Side-chain changes in a minibinder against an Undibacterium substrate-binding protein

The starting design is a helical minibinder of 72 residues. Its target is a transporter substrate-binding domain-containing protein from Undibacterium, or possibly one domain of it. All structures and outcomes described here are computed predictions, and none comes from an assay.

Target sequence: MKIHYQFLPLSLVLMLSNFVYASSGAQTHLKFCFEDELQFPWTKPDGSGLTIELLKRVEERLGERFEFIAKPWKRCQEEVSNGVLDGYFGAAFSEERQQFSVYPRSPEGKIDVDSALHVDQTRIFLRRDTAVTWDGKNLRHVNTPILVQRGYLIGNILSKQGYKIREVRTVHEGLRLLAAGESEVAILPGVEAQSLVQQDLQFNKLLQIHPLTYTSLPLYLAISRHRYQKDAKRFDAIWNAIKSIRNSSSYQQEVDAIYVRLKTDKSPNVK

Starting design: MRSLFHVLQSVSADATDEEIKEAVREFFAGQTPEERAREKRDAQEQLEQMFAGNPQGAEYLMSLVRAVYAEM

The two are predicted to dock like this:
């Protein structure tokens, strides 16, 4: 009885282990392209960034292998269109891009924003004691200059709409001026500014984040149409894993630490 | 090569209409006529998505792009 039990379970376990190992080793890797210009915090030309960290977790979840390739944006699109690359990421939806690539869709046929890699947002930061309101279209009761980070087009648009603008060099400078009461409203990149407000006790006490975004642009992993037609279930699983991981509590708890690590990396900005 | 949308995102808050147009003109100069048309359509779609709650911002920038596009 002991001999039969010991031999049978051990042999079965070894066969299952070998089968699983061989199956994992047969999987072809996928080549995903991204823009080689700095897109902080999402991607850096050296292949780091929040988006890369998310996609690495997709690899692990699914047993996939991804190669991340930095190229000029036009080259990414051309090589995906020609089927040389499997997909590209950081891509907003467009009708033109849909001609050569596939975006995630719900069962109802709509673009599935929940399967975006991220939503590139600017958000409205307010003093808690302000009368400023935002209804998704209009800022009202603005009596101080709006703080905006240099290099964001929203400042130009706000200025043309008749608002007074004060540019800040860094997000932290904007939050510091806001907390000091030198302005009552700042419009800042949501990831960086939210992380700083969460980490600083004084910012958290004095400031609030409006629940409605100022701008919002979902950015996707878009798959070559040629590749998707051959293996739709594989890419559907990748998009479902993106959605699941991005919204998980464990990933959300990691985001601030990843962001801090990326911010302190001294890789040069070639701009 | 950058996209037209990325070029538009890079302008400063105090850029004049002519400074924005010059950036667009410089971008289009490196493009074929077919590429210019594609980049204009793509930038319009991205700006409209980005500013869905505030379409005047998208229209302002696209009016400058269209003015340069018509020159070439």
């Amino acid at each position: 009885m002991k001999i039969h039990y010991q031999f049978l379970p051990l042999s079965l376990v070894l066969m299952l282990s070998n089968f699983v190992y061989a199956s994992s080793g047969a999987q072809t890797h996928l080549k995903f392209c991204f823009e080689d210009e700095l897109q902080f915090p999402w991607t850096k030309p050296d292949g780091s960034g929040l988006t890369i960290e998310l996609l690495k977790r997709v690899e692990e979840r699914l047993g996939e292998r991804f190669e991340f390739i930095a190229k000029p944006w036009k080259r990414c699109q051309e090589e995906v269109s020609n089927g040389v690359l499997d997909g590209y990421f950081g891509a907003a939806f467009s009708e033109e891009r849909q001609q050569f690539s596939v975006y995630p869709r719900s069962p109802e046929g709509k673009i599935d924003v929940d399967s975006a890699l991220h939503v590139d947002q600017t958000r409205i930061f307010l003093r808690r004691d302000t009368a400023v309101t935002w209804d998704g279209k209009n800022l009202r009761h603005v009596n101080t200059p709006i703080l905006v980070q240099r290099g964001y087009l929203i400042g130009n648009i706000l200025s043309k709409q008749g608002y007074k603008i004060r540019e800040v060099r860094t997000v932290h400078e904007g939050l510091r001026l806001l907390a000091a009461g030198e302005s009552e409203v700042a419009i800042l990149p949501g990831v960086e500014a939210q992380s700083l407000v969460q980490q600083d006790l004084q910012f958290n006490k004095l400031l609030q984040i409006h629940p409605l975004t100022y701008t919002s642009l979902p950015l996707y992993l878009a798959i070559s149409r040629h590749r998707y037609q051959k293996d739709a279930k594989r890419f559907d699983a990748i998009w479902n894993a993106i959605k699941s991981i991005r919204n998980s509590s464990s990933y959300q708890q990691e985001v601030d630490a990843i962001y801090v690590r990326l911010k302190t990396d001294k890789s040069p900005n070639v701009k | 090569m950058r996209s037209l949308f990325h070029v538009l995102q890079s302008v400063s808050a105090d850029a004049t209409d002519e400074e924005i147009k010059e950036a667009v003109r410089e971008f289009f100069a490196g493009q074929t006529p077919e590429e210019r048309a594609r980049e204009k359509r793509d930038a319009q779609e991205q700006l409209e998505q980005m500013f869905a709650g505030n379409p005047q911002g998208a229209e302002y920038l696209m009016s400058l792009v269209r003015a340069v596009y018509a020159e070439m």

The binder's third helix supplies much of the interface. Its polar residues lie along the target from Ala92 to Arg97, while binder Met50 and the adjoining loop residue Phe51 rest against target Thr215. The first helix and the loop after it reach target Leu217, Leu153 and Asn156, and the fourth helix meets target Ile157 and Lys160. Every change is made in the binder, and each variant is built from and compared with the reference, the best design so far.

1. Serine 3, near the amino terminus and without a steady target contact, is changed to aspartate. The variant is superior by the score and becomes the reference. Asp3 lies against target Trp73, hydrogen bonds to it and forms a salt bridge with target Arg97. Binder Met1 and His6 also gain contacts with target Lys74 and Trp73, respectively. The carboxylate probably anchors this end of the chain at a basic patch.

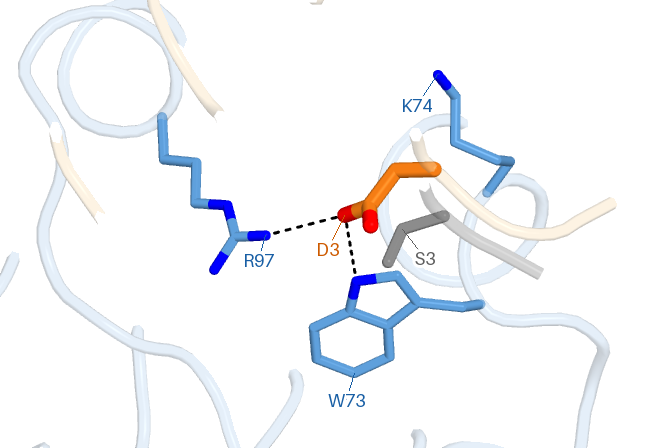
Serine 3 to aspartate, with the old side chain in gray, the new one in orange, and target Trp73, Lys74 and Arg97 in blue. Each close-up shows one of several predicted models, with close polar atoms joined by dashes; the text goes by what most predictions agree on, which may be fewer bonds.

2. Two changes fall in the third helix, arginine 38 to glutamate and arginine 41 to alanine. Both arginines touch target Glu96, the second through a salt bridge. By the score the pair is inferior, and it is dropped. Glu38 sets a negative charge beside the target's glutamate, while Ala41 has no lasting contact. Lost charge complementarity is the likely cause, though each change's share is unknown.

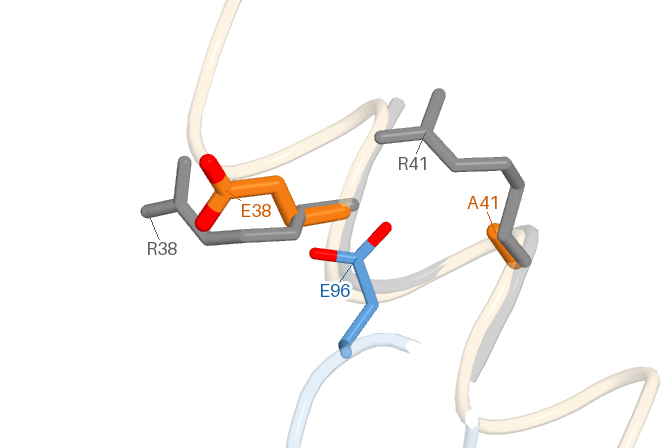
Arginine 38 to glutamate and arginine 41 to alanine, beside target Glu96.

3. Histidine 6 to phenylalanine is combined with glycine 53 to tyrosine. His6, in the first helix, rests on target Trp73, and the loop residue Gly53 only grazes target Gly136 and Lys137. The result is inferior, so the reference stands. Phe6 meets target Glu35 and Trp73, and Tyr53 lies against target Gly136, but binder Asp42 and Gln49 lose their packing on target Glu96 and Leu217. The added bulk may shift the third helix.

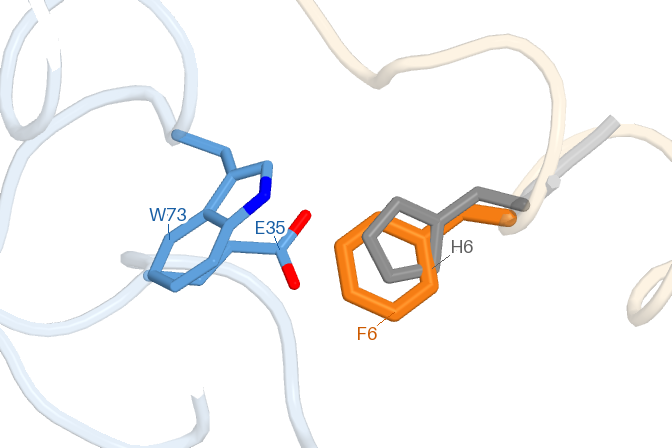
Histidine 6 to phenylalanine, with target Glu35 and Trp73.

4. Histidine 6 to phenylalanine is now made alone, again replacing the ring that rests on target Trp73. The score is essentially unchanged, and histidine stays. Here Phe6 merely brushes target Gln39, so the histidine's contact seems dispensable. The preceding loss therefore probably stems from Tyr53, alone or in combination with Phe6.

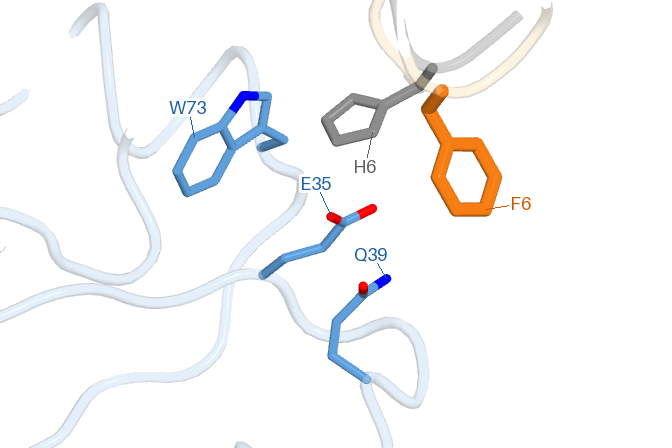
Histidine 6 to phenylalanine, with target Glu35, Gln39 and Trp73.

5. This variant changes serine 12 to histidine, isoleucine 20 to glutamine and glutamine 49 to serine. Ser12, in a loop, and Ile20, in the second helix, lightly touch target Asn156. Gln49, in the third helix, hydrogen bonds to the backbone of target Phe93 and leans on target Leu217. The variant is far inferior by the score and is discarded. It cannot be placed reliably on the target, so its contacts are unknown. Serine may be too short to do the glutamine's work, but either other change could contribute.

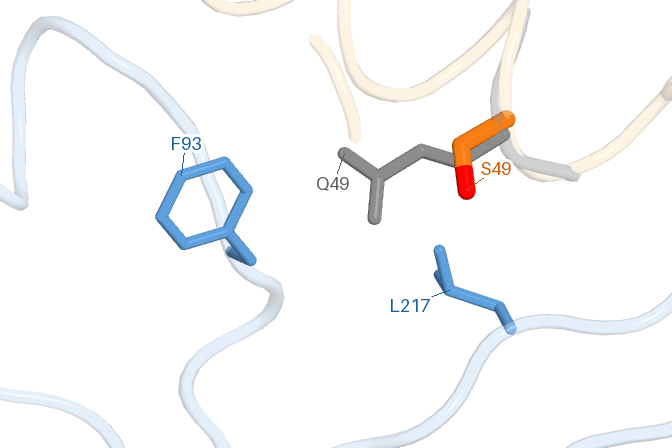
Glutamine 49 to serine, with target Phe93 and Leu217.

6. Methionine 1 to glutamate accompanies glutamate 45 to histidine and methionine 50 to tryptophan. Met1 lies on target Pro72 and Lys74. In the third helix, Glu45 touches target Ser94 and Glu95 and hydrogen bonds to the latter's backbone, while Met50 covers target Thr215 and pairs its backbone with that of target Ser216. The combination proves far inferior and is not kept. No dependable binding arrangement is predicted. Crowding by the large indole is one possibility, but the three effects cannot be separated.

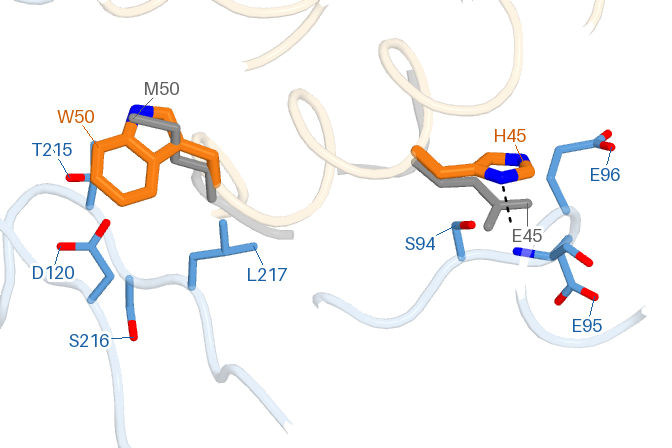
Methionine 50 to tryptophan and glutamate 45 to histidine, near target Ser94, Glu95, Thr215 and Ser216.

7. Aspartate 3, the partner of target Trp73 and Arg97, is changed to phenylalanine. By the score this is far inferior, and aspartate remains. Phe3 finds no steady partner, and its neighbors rearrange: binder Met1, Phe5 and His6 lose contacts as Arg2, Leu8 and Val11 gain others. The ring can form neither the salt bridge nor the hydrogen bond, and its bulk may also displace the first helix.

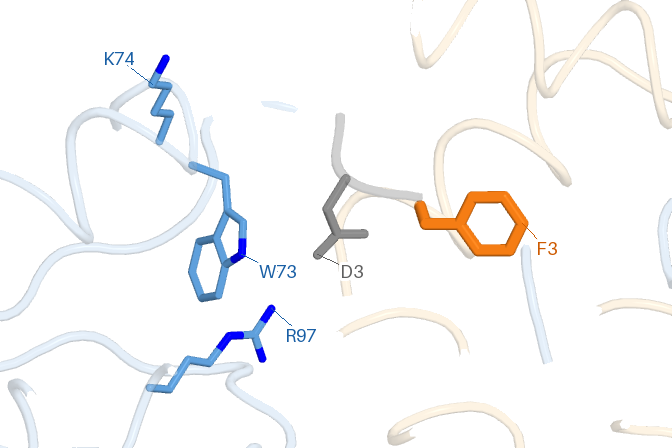
Aspartate 3 to phenylalanine, with target Trp73, Lys74 and Arg97.

8. Methionine 50 to serine shortens the residue that covers target Thr215 and bonds through its backbone to target Ser216. This single change leaves the variant far inferior to the reference, which is retained. Ser50 keeps the backbone hydrogen bond but loses the packing, and binder Asp3 and His6 loosen their hold on target Trp73. Backbone pairing alone thus appears insufficient, and the long nonpolar side chain probably helps seat the whole binder.

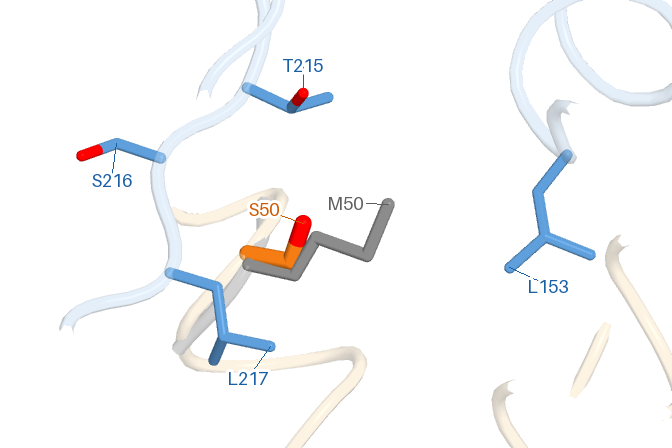
Methionine 50 to serine, with target Leu153, Thr215, Ser216 and Leu217.

9. Aspartate 3 to isoleucine and arginine 41 to asparagine replace the residues that form salt bridges with target Arg97 and Glu96, respectively. The variant is inferior by the score and is set aside. Ile3 fits against target Trp73 and Lys74, while Asn41 makes no steady contact. Nonpolar packing apparently does not make up for the lost charge pairs.

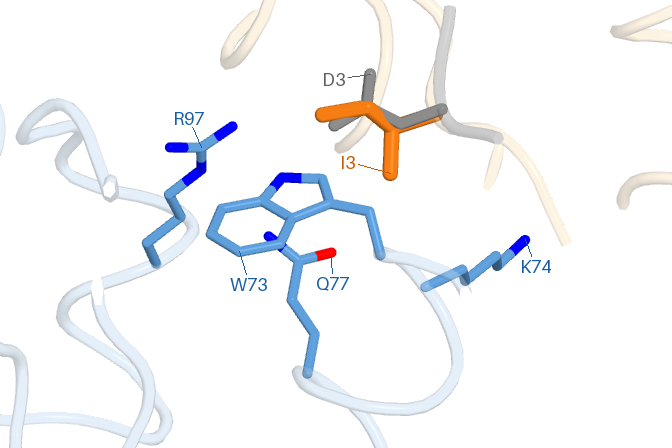
Aspartate 3 to isoleucine, with target Trp73, Lys74, Gln77 and Arg97.

10. The changes here are glutamate 45 to glycine, glutamine 49 to methionine and asparagine 54 to tyrosine. Glu45 and Gln49 hydrogen bond to the target backbone at Glu95 and Phe93, and the loop residue Asn54 skims target Trp134, Gly136, Lys137 and Tyr214. Far inferior by the score, the variant is not carried forward. Tyr54 gains a hydrogen bond to target Gln161, but Gly45 loses contact, Met49 keeps only packing, and binder Met50 loses its bond to target Ser216. The missing bonds to the target backbone plausibly outweigh the gain, and glycine may also loosen the helix.

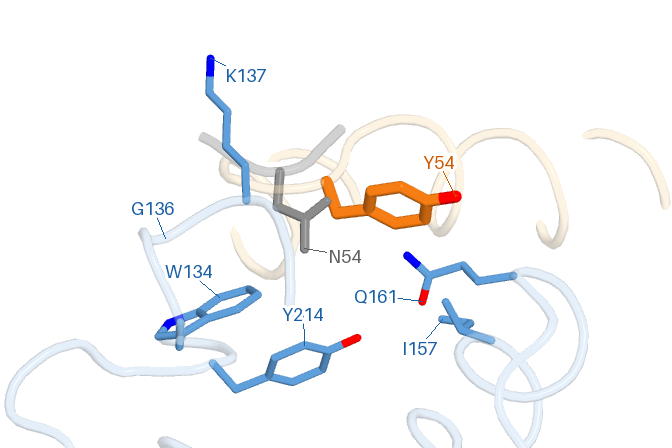
Asparagine 54 to tyrosine, with target Trp134, Gly136, Lys137, Gln161 and Tyr214.

11. Aspartate 3 to glutamate lengthens the side chain that engages target Trp73 and Arg97. The two designs are about level, so Asp3 stays. Glu3 preserves the hydrogen bond, packing and salt bridge, and adds a hydrogen bond to target Gln77. The carboxylate seems to matter more than its exact reach.

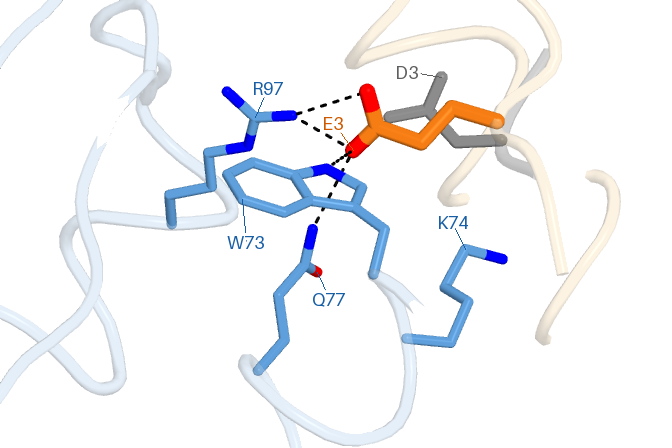
Aspartate 3 to glutamate, with target Trp73, Lys74, Gln77 and Arg97.

12. Arginine 2 to glutamate is joined by phenylalanine 51 to tyrosine and tyrosine 60 to lysine. Arg2 just reaches target Lys74, Phe51 sits against target Ile157 and Thr215, and Tyr60, in the fourth helix, lies along target Lys160. The outcome is far inferior, and the reference holds. The predicted placement is too uncertain to show contacts. A hydroxyl in a largely nonpolar site and a lysine facing another lysine are both plausible liabilities, neither tested alone.

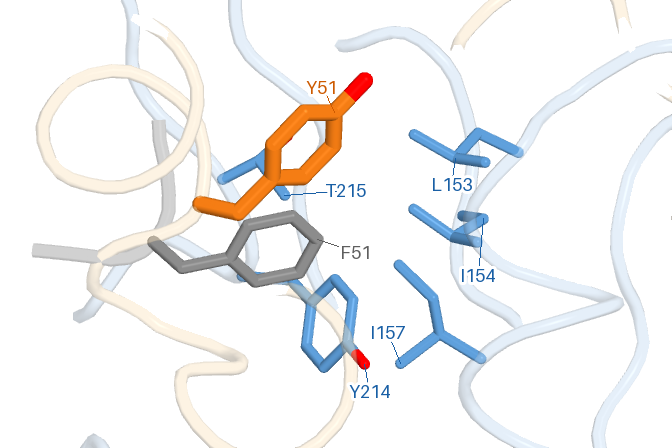
Phenylalanine 51 to tyrosine, with the variant laid onto the reference's pose near target Leu153, Ile154, Ile157 and Thr215.

13. Glutamine 46 to methionine is paired with glycine 53 to proline. Gln46, in the third helix, rests on target Ala92, and Gly53 grazes target Gly136 and Lys137. By the score this variant is superior, and both changes enter the reference. Met46 keeps the old contact and extends to target Arg97, while Pro53 settles against the two residues that glycine grazed. Closer packing is the likely benefit, but it could come from either site.

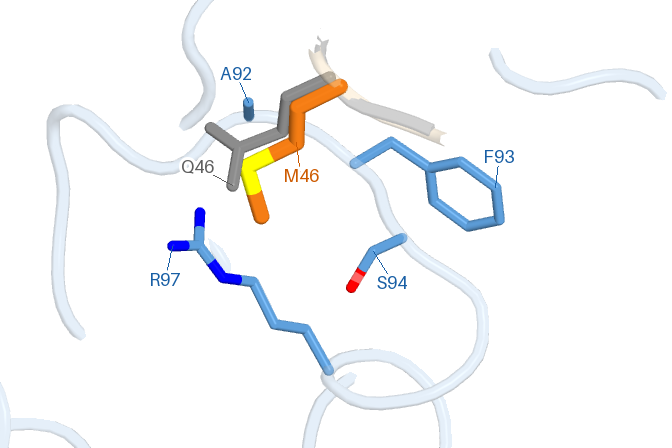
Glutamine 46 to methionine, with target Ala92, Phe93, Ser94 and Arg97.

14. Aspartate 14, a loop residue in marginal contact with target Asn156 and Glu167, is changed to threonine. The score hardly moves, and the reference is unaltered. Thr14 touches the same residues just as lightly, which suggests that this side chain contributes little.

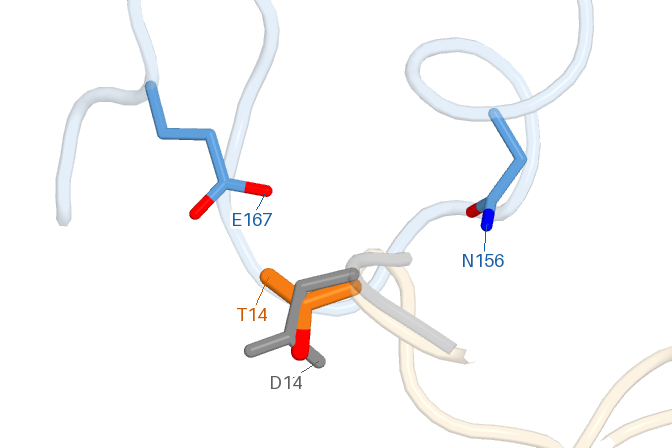
Aspartate 14 to threonine, with target Asn156 and Glu167.

15. Aspartate 14 to threonine recurs, with proline 53 to glycine and leucine 61 to isoleucine. Asp14 skims target Asn156 and Glu167, Pro53 lies on target Gly136 and Lys137, and Leu61, in the fourth helix, meets target Leu153. The combination is superior by the score and takes over as the reference. Ile61 spans target Leu153 and Ile157, whereas Thr14 and Gly53 make only faint contact. Binder Leu8 now meets target Leu153, and binder Gln9 and Ser12 gain hydrogen bonds to target Tyr152 and Glu167, although binder Asp17 loses its salt bridge to target Lys160. A better fit of isoleucine on the nonpolar patch is a reasonable inference, but no variant isolates it.

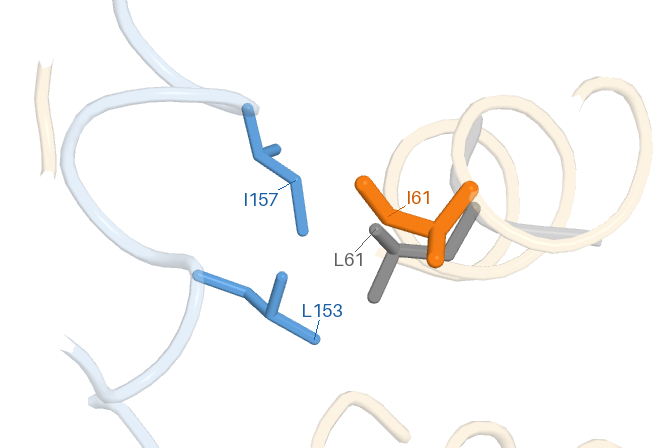
Leucine 61 to isoleucine, with target Leu153 and Ile157.

16. This variant takes methionine 1 to glutamine, glutamate 39 to tryptophan and glutamate 45 to lysine. Met1 touches target Lys74, with which Glu39 of the third helix forms a salt bridge. Glu45 rests on target Ser94 and bonds to the backbone of target Glu95, despite their like charges. The variant is far inferior and is rejected. Gln1 has no steady contact, and Trp39 and Lys45 only brush the target. Some polar contacts appear elsewhere, but binder Gln9 loses its backbone bond to target Tyr152. Removing the repulsion apparently does not repay the interactions given up.

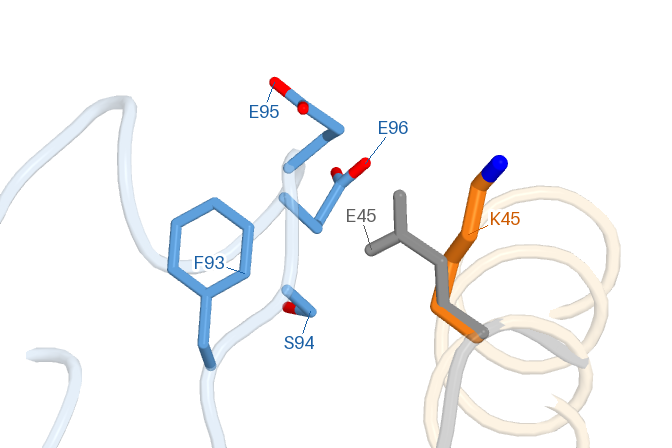
Glutamate 45 to lysine, with target Phe93, Ser94, Glu95 and Glu96.

17. Glutamine 9 to tyrosine, in the first helix, comes with two loop changes, valine 11 to glutamine and glutamine 31 to aspartate. Gln9 and Val11 pair backbone to backbone with target Tyr152 and Gly151, and Gln31 grazes target Lys74. By the score the variant is comparable to the reference, which stays. Both backbone bonds survive, presumably because they depend little on the side chains, and Asp31 remains peripheral. Tyr9 adds packing on target Tyr152 and a hydrogen bond to target Asp120; the contacts do not explain why these bring no advantage.

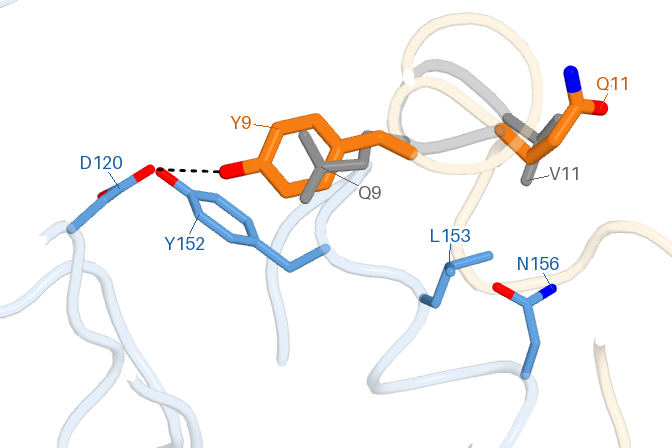
Glutamine 9 to tyrosine and valine 11 to glutamine, with target Asp120, Tyr152, Leu153 and Asn156.

The best design overall is variant 15, which is far superior to the start by the score and has a confidently predicted interface. It carries serine 3 to aspartate, aspartate 14 to threonine, glutamine 46 to methionine and leucine 61 to isoleucine, with position 53 back at glycine.

Final design: MRDLFHVLQSVSATATDEEIKEAVREFFAGQTPEERAREKRDAQEMLEQMFAGNPQGAEYIMSLVRAVYAEM

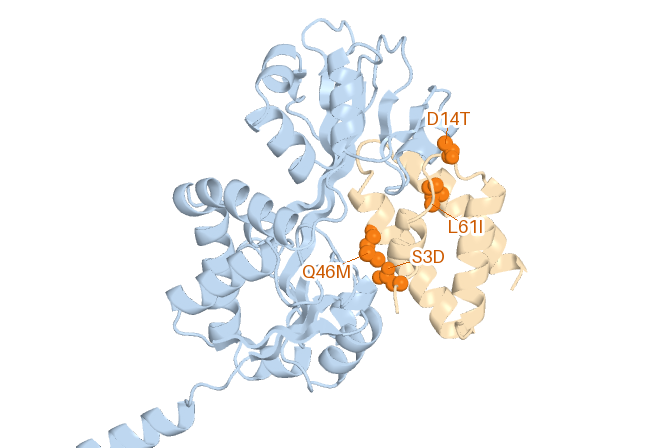
The whole final complex, with the target in pale blue, the binder in pale orange and the side chains that differ from the start as orange spheres.

For this target, the predictions most clearly favor two features, each tested by single changes. Binder position 3 calls for a carboxylate, aspartate or glutamate, facing target Trp73 and Arg97. Position 50 does far better with methionine over target Thr215 than with the short, polar serine.

Evidence from combined changes is less direct. It favors arginines at binder positions 38 and 41 beside target Glu96, glutamate at 39 beside target Lys74, and binder Glu45 and Gln49 for hydrogen bonds to the target backbone. It also favors nonpolar packing, with binder Met46 at target Ala92 and Arg97, and binder Phe51 and Ile61 on the patch formed by target Leu153, Ile154 and Ile157. Binder positions 6, 9, 11, 14 and 31 appear tolerant of the substitutions tried. The predictions disfavor phenylalanine at 3 and, less certainly, tyrosine at 53, an acid at 38, and any set of changes that strips the third helix of its salt bridges or its bonds to the target backbone.